# Tuning a nanobody against a Ras association domain

The starting design is a nanobody that rests its three CDR loops against the strands and neighbouring loops of its target, a Ras association domain-containing protein from Obtectomera.

Target sequence: MIVRVWCESGAGWAPTHVPVTPHTSCRDVLDCCREPGDEPCLLFSVHPTHGVHVLRDTELPLEVASALGPEVQFVLKYIDGEYK

Starting nanobody: QVQLVESGGGVVQPGRSLRLSCAASGFASLTLSEGWYRQAPGKQRELVASIVYHGSSTNYADSVKGRFTISRDNSKNTMYLQMNSLKPEDTAVYYCAKDAFRGLRLKTYWGQGTQVTVSS

Modelled complex:
């Protein structure tokens, strides 16, 4: 199974394709997609009708995709400062 | 036609306030986040404040926490930056930016910028 994750680079946003299993966590996906280092980042799901959600480390990307359907997009976004 | 237009910049004395506005038009797809960035002469552009549309969550650079407030008026499709207790080091060109899907592609859209100058 493959999940597509939008990641920001020097050239702008580009998709990264991550191979996953039903046991792969959002933390695993985040770690796979992020650049090395300690810069804080979050994984989001984005859906036309269900909106934008921050995915917790223990959530499972395949369960999220199954629940929301094929229109869901995953995004890795680096943040700066405190998240409210 | 995706467009972001900043306004509200100017020259002010230290300790005063300004309110920046960013009017958005032409966005038909999902917006992930909106934010304000600034760039001083000879420096790299830095994030000042952002809103992620998950529950109206906000994020601020350490240098502006407690002084700046980002907000949004959905009826006007306009984002604001309230800048209080301005300091000379806040002098920069301020840009609004929006991360949004247009179709299946995620892009960052930028305004042209508005100058803020803090000097006595």
């Amino acid at each position: 199974m493959i999940v597509r994750v939008w990641c920001e680079s020097g050239a702008g946003w580009a998709p990264t394709h991550v191979p996953v299993t039903p046991h792969t966590s959002c933390r695993d996906v985040l770690d796979c997609c992020r650049e090395p280092g300690d810069e804080p980042c979050l994984l989001f799901s984005v859906h036309p009708t269900h909106g934008v959600h921050v995915l917790r480390d223990t959530e499972l990307p395949l369960e999220v995709a199954s629940a929301l359907g094929p229109e869901v997009q995953f995004v890795l976004k680096y943040i700066d400062g405190e998240y409210k | 036609q995706v467009q972001l237009v900043e306004s509200g910049g100017g020259v002010v004395q230290p300790g005063r306030s300004l309110r920046l506005s960013c009017a958005a038009s032409g966005f038909a797809s999902l917006t992930l986040s909106e934010g304000w960035y600034r760039q001083a002469p000879g420096k790299q552009r830095e994030l000042v404040a952002s809103i992620v549309y998950h529950g109206s969550s906000t994020n601020y650079a350490d240098s502006v926490k407690g002084r700046f407030t980002i907000s949004r008026d959905n009826s006007k499709n306009t984002m604001y930056l309230q800048m209080n207790s301005l300091k000379p080091e806040d002098t920069a060109v301020y840009y609004c930016a929006k991360d949004a899907f247009r179709g299946l592609r995620l892009k960052t859209y930028w305004g042209q910028g508005t100058q803020v100058t803090v000097s006595s």

Numbering runs sequentially along each chain, with no antibody scheme. In CDR3, F101 and L106 cover a hydrophobic patch made of target W6, W13, V46 and V75, while D99 forms a salt bridge with target K77. L32 of CDR1 lies against target F44, V75 and K77, and N59 of CDR2 hydrogen-bonds to the target's backbone at D80 and E82.

All structures and shifts in binding here come from computation, not experiment. Each mutant is built from and compared with the template, the best design up to that point. Changes are always in the nanobody.

## Mutant 1

Problem: What follows from changing T to V at position 31 and L to S at position 32, both in CDR1?

Solution: A large predicted loss, so the template stays. T31 only grazes target V52, but L32 covers target F44, V75 and K77. Small, polar serine probably suits that surface poorly, though the mutant cannot be placed reliably and neither change is tested alone.

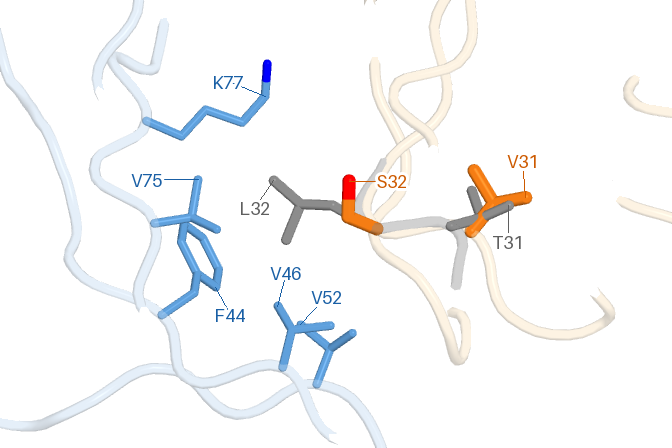
L to S at position 32 and T to V at position 31, overlaid on the template's pose near target F44, V52, V75 and K77, with old side chains gray, new ones orange and target residues blue. These views use one predicted model apiece and draw its polar contacts as dashes; the text goes by what most predictions agree on, which may be fewer bonds.

## Mutant 2

Problem: How does the design fare with T to I at position 58 in CDR2 and L to G at position 106 in CDR3?

Solution: It is expected to be a far weaker binder and is dropped. T58 hardly reaches target E82, whereas L106 lies on target W6, W13 and V75. No dependable pose emerges, but glycine plausibly removes that cover and loosens the loop.

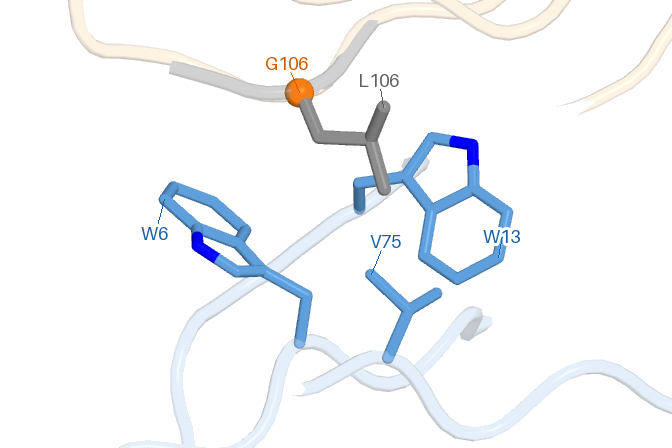
L to G at position 106, overlaid on the template's pose beside target W6, W13 and V75.

## Mutant 3

Problem: What is the effect of G to A at position 55 in CDR2 and L to Y at position 104 in CDR3?

Solution: A predicted gain, and this mutant becomes the template. G55 has no stable contact, while A55 brushes target L42, F44, V54 and Y83. Y104 keeps leucine's light touch on target W6 and Q73 and adds R4. Nanobody V52 gains target I79, and H54 loses target V54. Both larger side chains may fill space at the rim, but such faint contacts explain little.

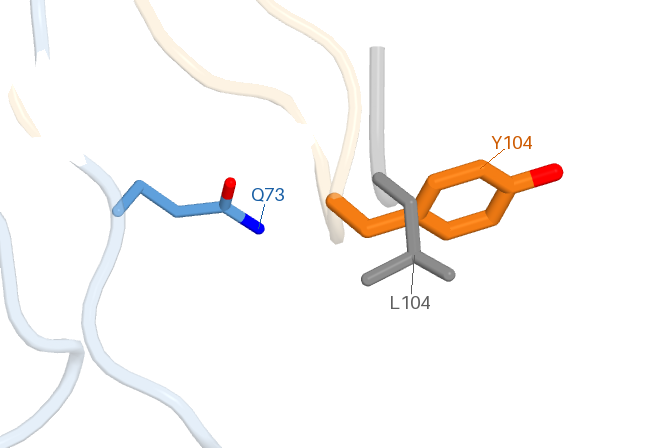
L to Y at position 104, beside target Q73.

## Mutant 4

Problem: What comes of H to Y at position 54 in CDR2 and L to P at position 106 in CDR3?

Solution: The mutant is expected to be a stronger binder, and both changes carry forward. Y54 rests on target V52, as histidine does. P106 holds target W6 and W13 but gives up V75. In CDR1, L32 trades target F44 and V75 for V52, S33 gains target K77, and L30 loses target V46. Proline may stiffen the loop while presenting its ring to the tryptophans, though tyrosine could equally account for the gain.

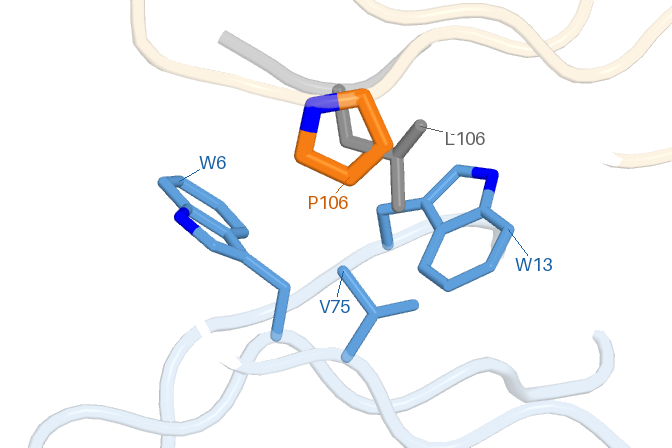
L to P at position 106, with target W6, W13 and V75.

## Mutant 5

Problem: CDR2 takes V to I at position 52 and S to G at position 56. What happens?

Solution: The result is a predicted gain and a new template. I52 meets target I79 as valine does, perhaps more snugly with its extra carbon. Position 56 has no lasting contact either way. Elsewhere, target K84 gains a salt bridge with nanobody D99 and packing from Y37 and T108, so the benefit may be indirect.

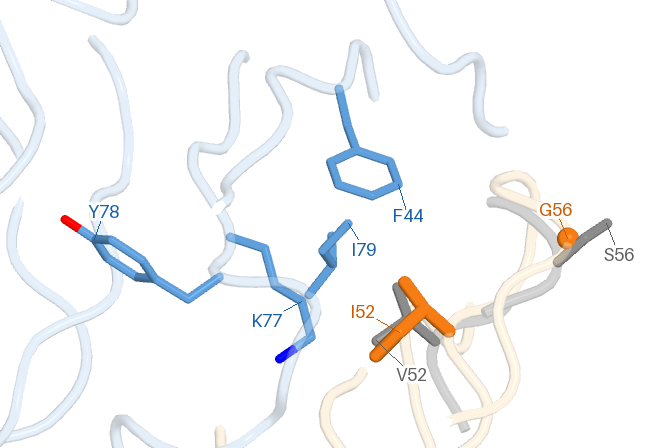
V to I at position 52 and S to G at position 56, with target F44, K77, Y78 and I79.

## Mutant 6

Problem: How do L to I at position 32 in CDR1 and N to H at position 59 in CDR2 affect the design?

Solution: They bring a predicted loss and are not kept. Position 32 shifts from target V52 to F44 and V75. H59 leans on target I79 without asparagine's hydrogen bond to its backbone, and Y37, D99 and T108 lose their contacts with target K84. Either loss could outweigh the new packing.

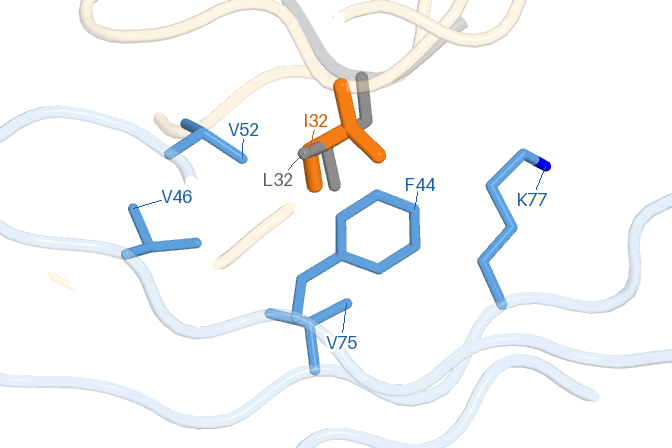
L to I at position 32, among target F44, V52 and V75.

## Mutant 7

Problem: What results from Y to W at position 54 in CDR2 and D to E at position 99 in CDR3?

Solution: A much weaker binder is expected, and the template stands. Y54 sits on target V52, and D99 bridges target K77 and K84. Both replacements keep similar chemistry but are larger, so they may not fit. Without a trustworthy pose, that remains a guess.

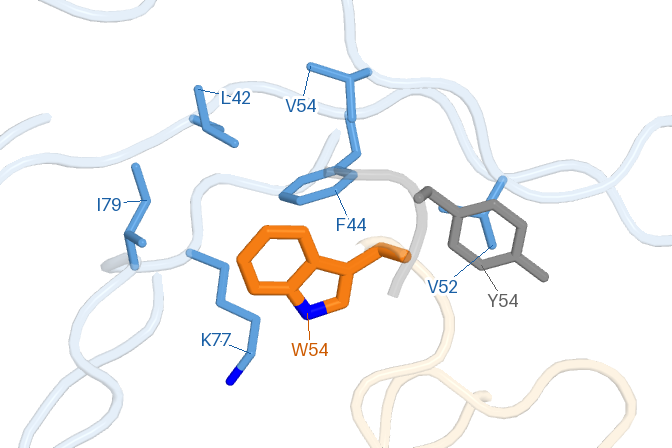
Y to W at position 54, with target L42, F44, V52 and V54.

## Mutant 8

Problem: Consider Y to M at position 53 in CDR2 and T to Q at position 108 in CDR3. Which way does binding move?

Solution: The predicted loss is large, and neither change is retained. Position 53 stays peripheral, skimming target F44 and now V54. T108 hydrogen-bonds to target W13 and touches K84, while Q108 does neither, perhaps because its polar group reaches too far. Framework Y37 and L47 also lose their packing on target K84 and G81, respectively.

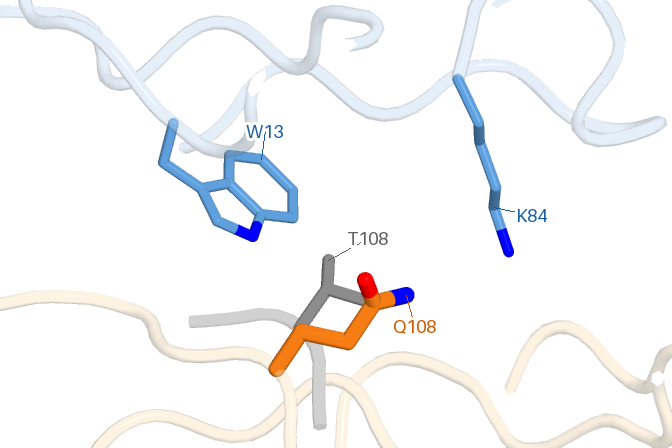
T to Q at position 108, beside target W13 and K84.

## Mutant 9

Problem: What happens when CDR3 carries D to M at position 99 and K to M at position 107?

Solution: This mutant is expected to be a weaker binder and is set aside. The nanobody docks differently, with M99 on target V52, and position 107 loses its faint contact with target W13. Uncharged methionine cannot replace the salt bridges to target K77 and K84, which may explain the move.

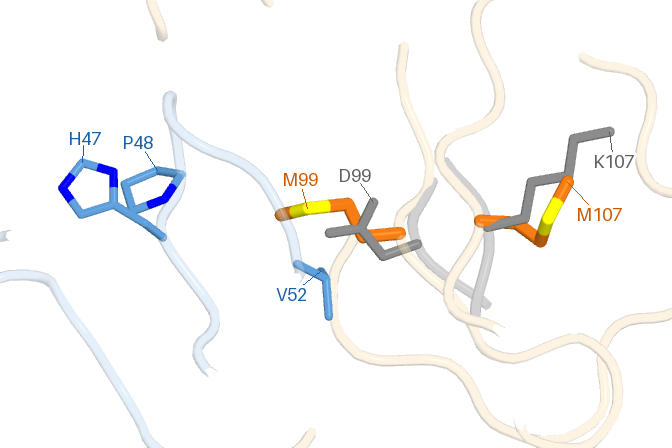
D to M at position 99 and K to M at position 107, with the template overlaid on the new pose near target H47, P48 and V52.

## Mutant 10

Problem: What do S to R at position 50 in CDR2 and F to L at position 101 in CDR3 produce?

Solution: A large predicted loss, leaving the template in place. S50 skims target I79 and D80. R50 pairs with target E8 and bonds to the Y78 backbone, but puts positive charge near target K77. L101 keeps target V46 and loses Q73 and V75. The bridge from D99 to target K84 and the bond from R105 to target W13 also go. Repulsion and thinner hydrophobic cover may both contribute.

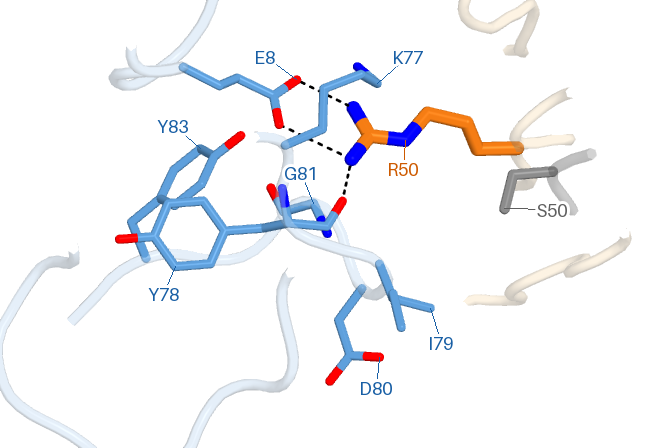
S to R at position 50, with target E8, K77, Y78, I79 and D80.

## Mutant 11

Problem: How does N to S at position 59 in CDR2 fare alongside D to T at position 99 in CDR3?

Solution: The pair is expected to make a far weaker binder and is discarded. In an altered pose, S59 lacks the bond to the backbone of target I79. T99 merely grazes target V52, where aspartate bridges K77 and K84. Losing both polar anchors probably unsettles the original arrangement.

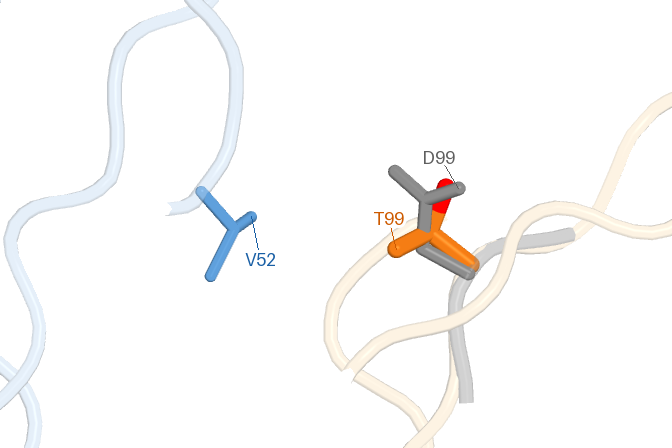
D to T at position 99, with the template overlaid on the new pose near target V52.

## Mutant 12

Problem: What follows from I to L at position 52 in CDR2 and P to L at position 106 in CDR3?

Solution: A steep loss is predicted, so the template is unchanged. I52 contacts target I79, and P106 target W6 and W13, but the mutant has no reliable placement to compare. L106 is compatible with the starting pose, so the trouble may be the altered branching at 52 or the combination.

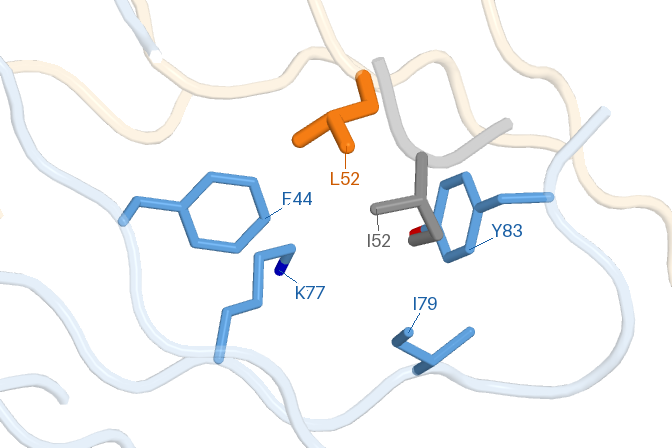
I to L at position 52, with target F44, K77, I79 and Y83.

## Mutant 13

Problem: What is the effect of S to D at position 33 in CDR1 and F to I at position 101 in CDR3?

Solution: Predicted binding is about the same, and the template stays. D33 turns serine's hydrogen bond with target K77 into a salt bridge, and nanobody L32 also reaches that lysine. I101 holds target V46 but releases Q73 and V75, while framework L47 loses target G81. The charge pair may offset the lost packing.

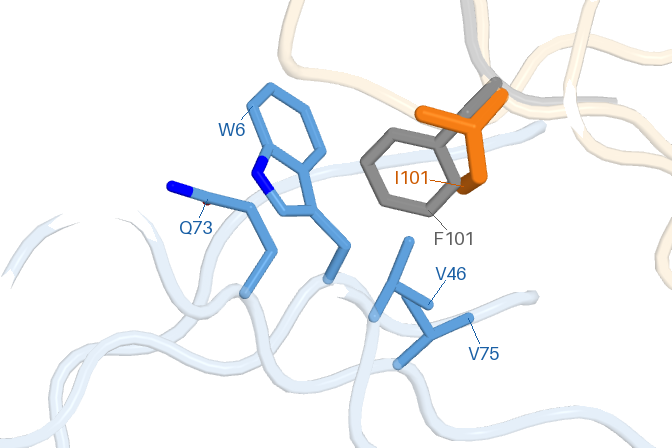
F to I at position 101, with target W6, V46, Q73 and V75.

## Mutant 14

Problem: Where do L to G at position 32 in CDR1 and I to F at position 52 in CDR2 lead?

Solution: To a large predicted loss, and both are dropped. Glycine removes the side chain resting on target V52, and phenylalanine may be too bulky beside target I79. The pose is too uncertain to confirm either idea.

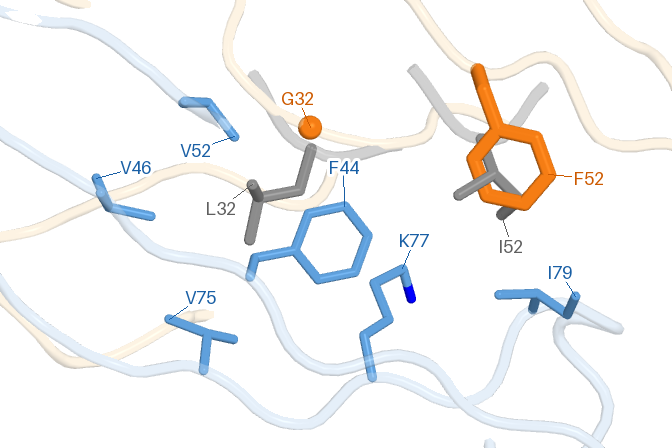
I to F at position 52 and L to G at position 32, overlaid on the template's pose near target F44, V52 and I79.

## Mutant 15

Problem: What comes of L to D at position 30 in CDR1 and N to D at position 59 in CDR2?

Solution: The mutant is expected to be a much weaker binder and is not adopted. L30 packs against target V52, whereas D30 only brushes it and V46. D59 moves the backbone bond from target I79 to G81 and sits near the acidic target D80. The bridge from D99 to target K84 also disappears. Negative charge seems ill suited to both surroundings.

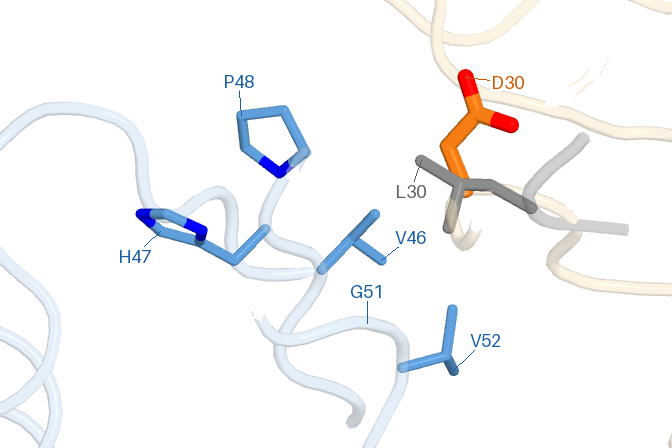
L to D at position 30, near target V46, H47, P48 and V52.

## Mutant 16

Problem: CDR3 takes D to E at position 99 and R to K at position 105. What is the outcome?

Solution: A large predicted loss, so the template holds. E99 still bridges target K77 but not K84, which also loses nanobody Y37, T108 and W110. K105 stays on target W6 without arginine's bond to the W13 backbone. Both charges are preserved, suggesting that length and hydrogen-bond geometry matter too.

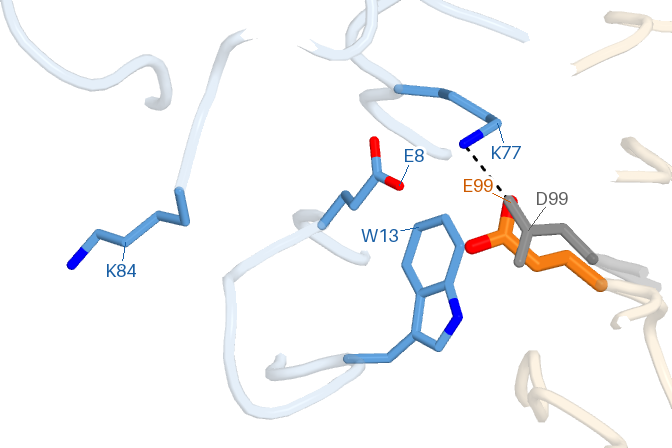
D to E at position 99, with target E8, W13, K77 and K84.

## Mutant 17

Problem: How does the design respond to Y to H at position 104 and R to S at position 105, both in CDR3?

Solution: It is expected to be a weaker binder, and the template remains. H104 makes the same glancing contacts as tyrosine. S105 touches target W6 but appears too short to bond to the W13 backbone. Nanobody L32 gains target F44 and V75, while Y37, D99 and T108 lose their contacts with target K84.

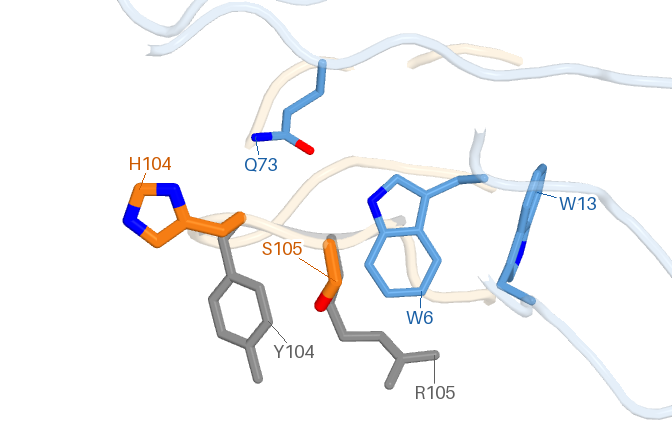
Y to H at position 104 and R to S at position 105, with target W6, W13 and Q73.

## The final design

The best design overall is mutant 5: QVQLVESGGGVVQPGRSLRLSCAASGFASLTLSEGWYRQAPGKQRELVASIIYYAGSTNYADSVKGRFTISRDNSKNTMYLQMNSLKPEDTAVYYCAKDAFRGYRPKTYWGQGTQVTVSS

It carries V to I at position 52, H to Y at position 54, G to A at position 55, S to G at position 56, L to Y at position 104 and L to P at position 106. It is expected to be a far stronger binder than the start, with moderate confidence in the modelled interface. The changes arrive in pairs, so none can claim the gain alone.

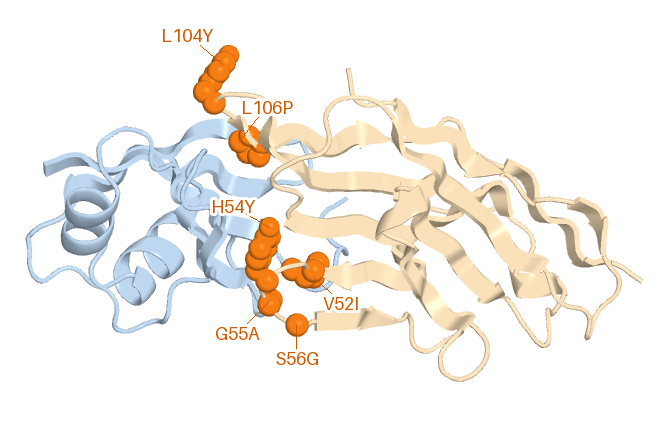
The final complex, with the target pale blue, the nanobody pale orange and side chains that differ from the start as orange spheres.

## What this target wants

The predictions favor a short acid at nanobody position 99 that pairs with both target K77 and K84, with nanobody Y37, T108 and W110 gathered around the latter lysine. At target W6 and W13, they favor proline at 106 for packing, with arginine at 105 and threonine at 108 supplying hydrogen bonds.

Nonpolar surface carries much of the rest: L30, L32 and Y54 on target V52, I52 on target I79, and F101 across target V46, Q73 and V75, although I101 with D33 does about as well. Neutral N59 bonds to the target's backbone.

Predicted losses accompany tiny side chains at 32 or 106, acids at 30 or 59, arginine at 50, leucine or phenylalanine at 52, and every replacement tried at 99. Each is seen only alongside another change, but the predictions favor avoiding them.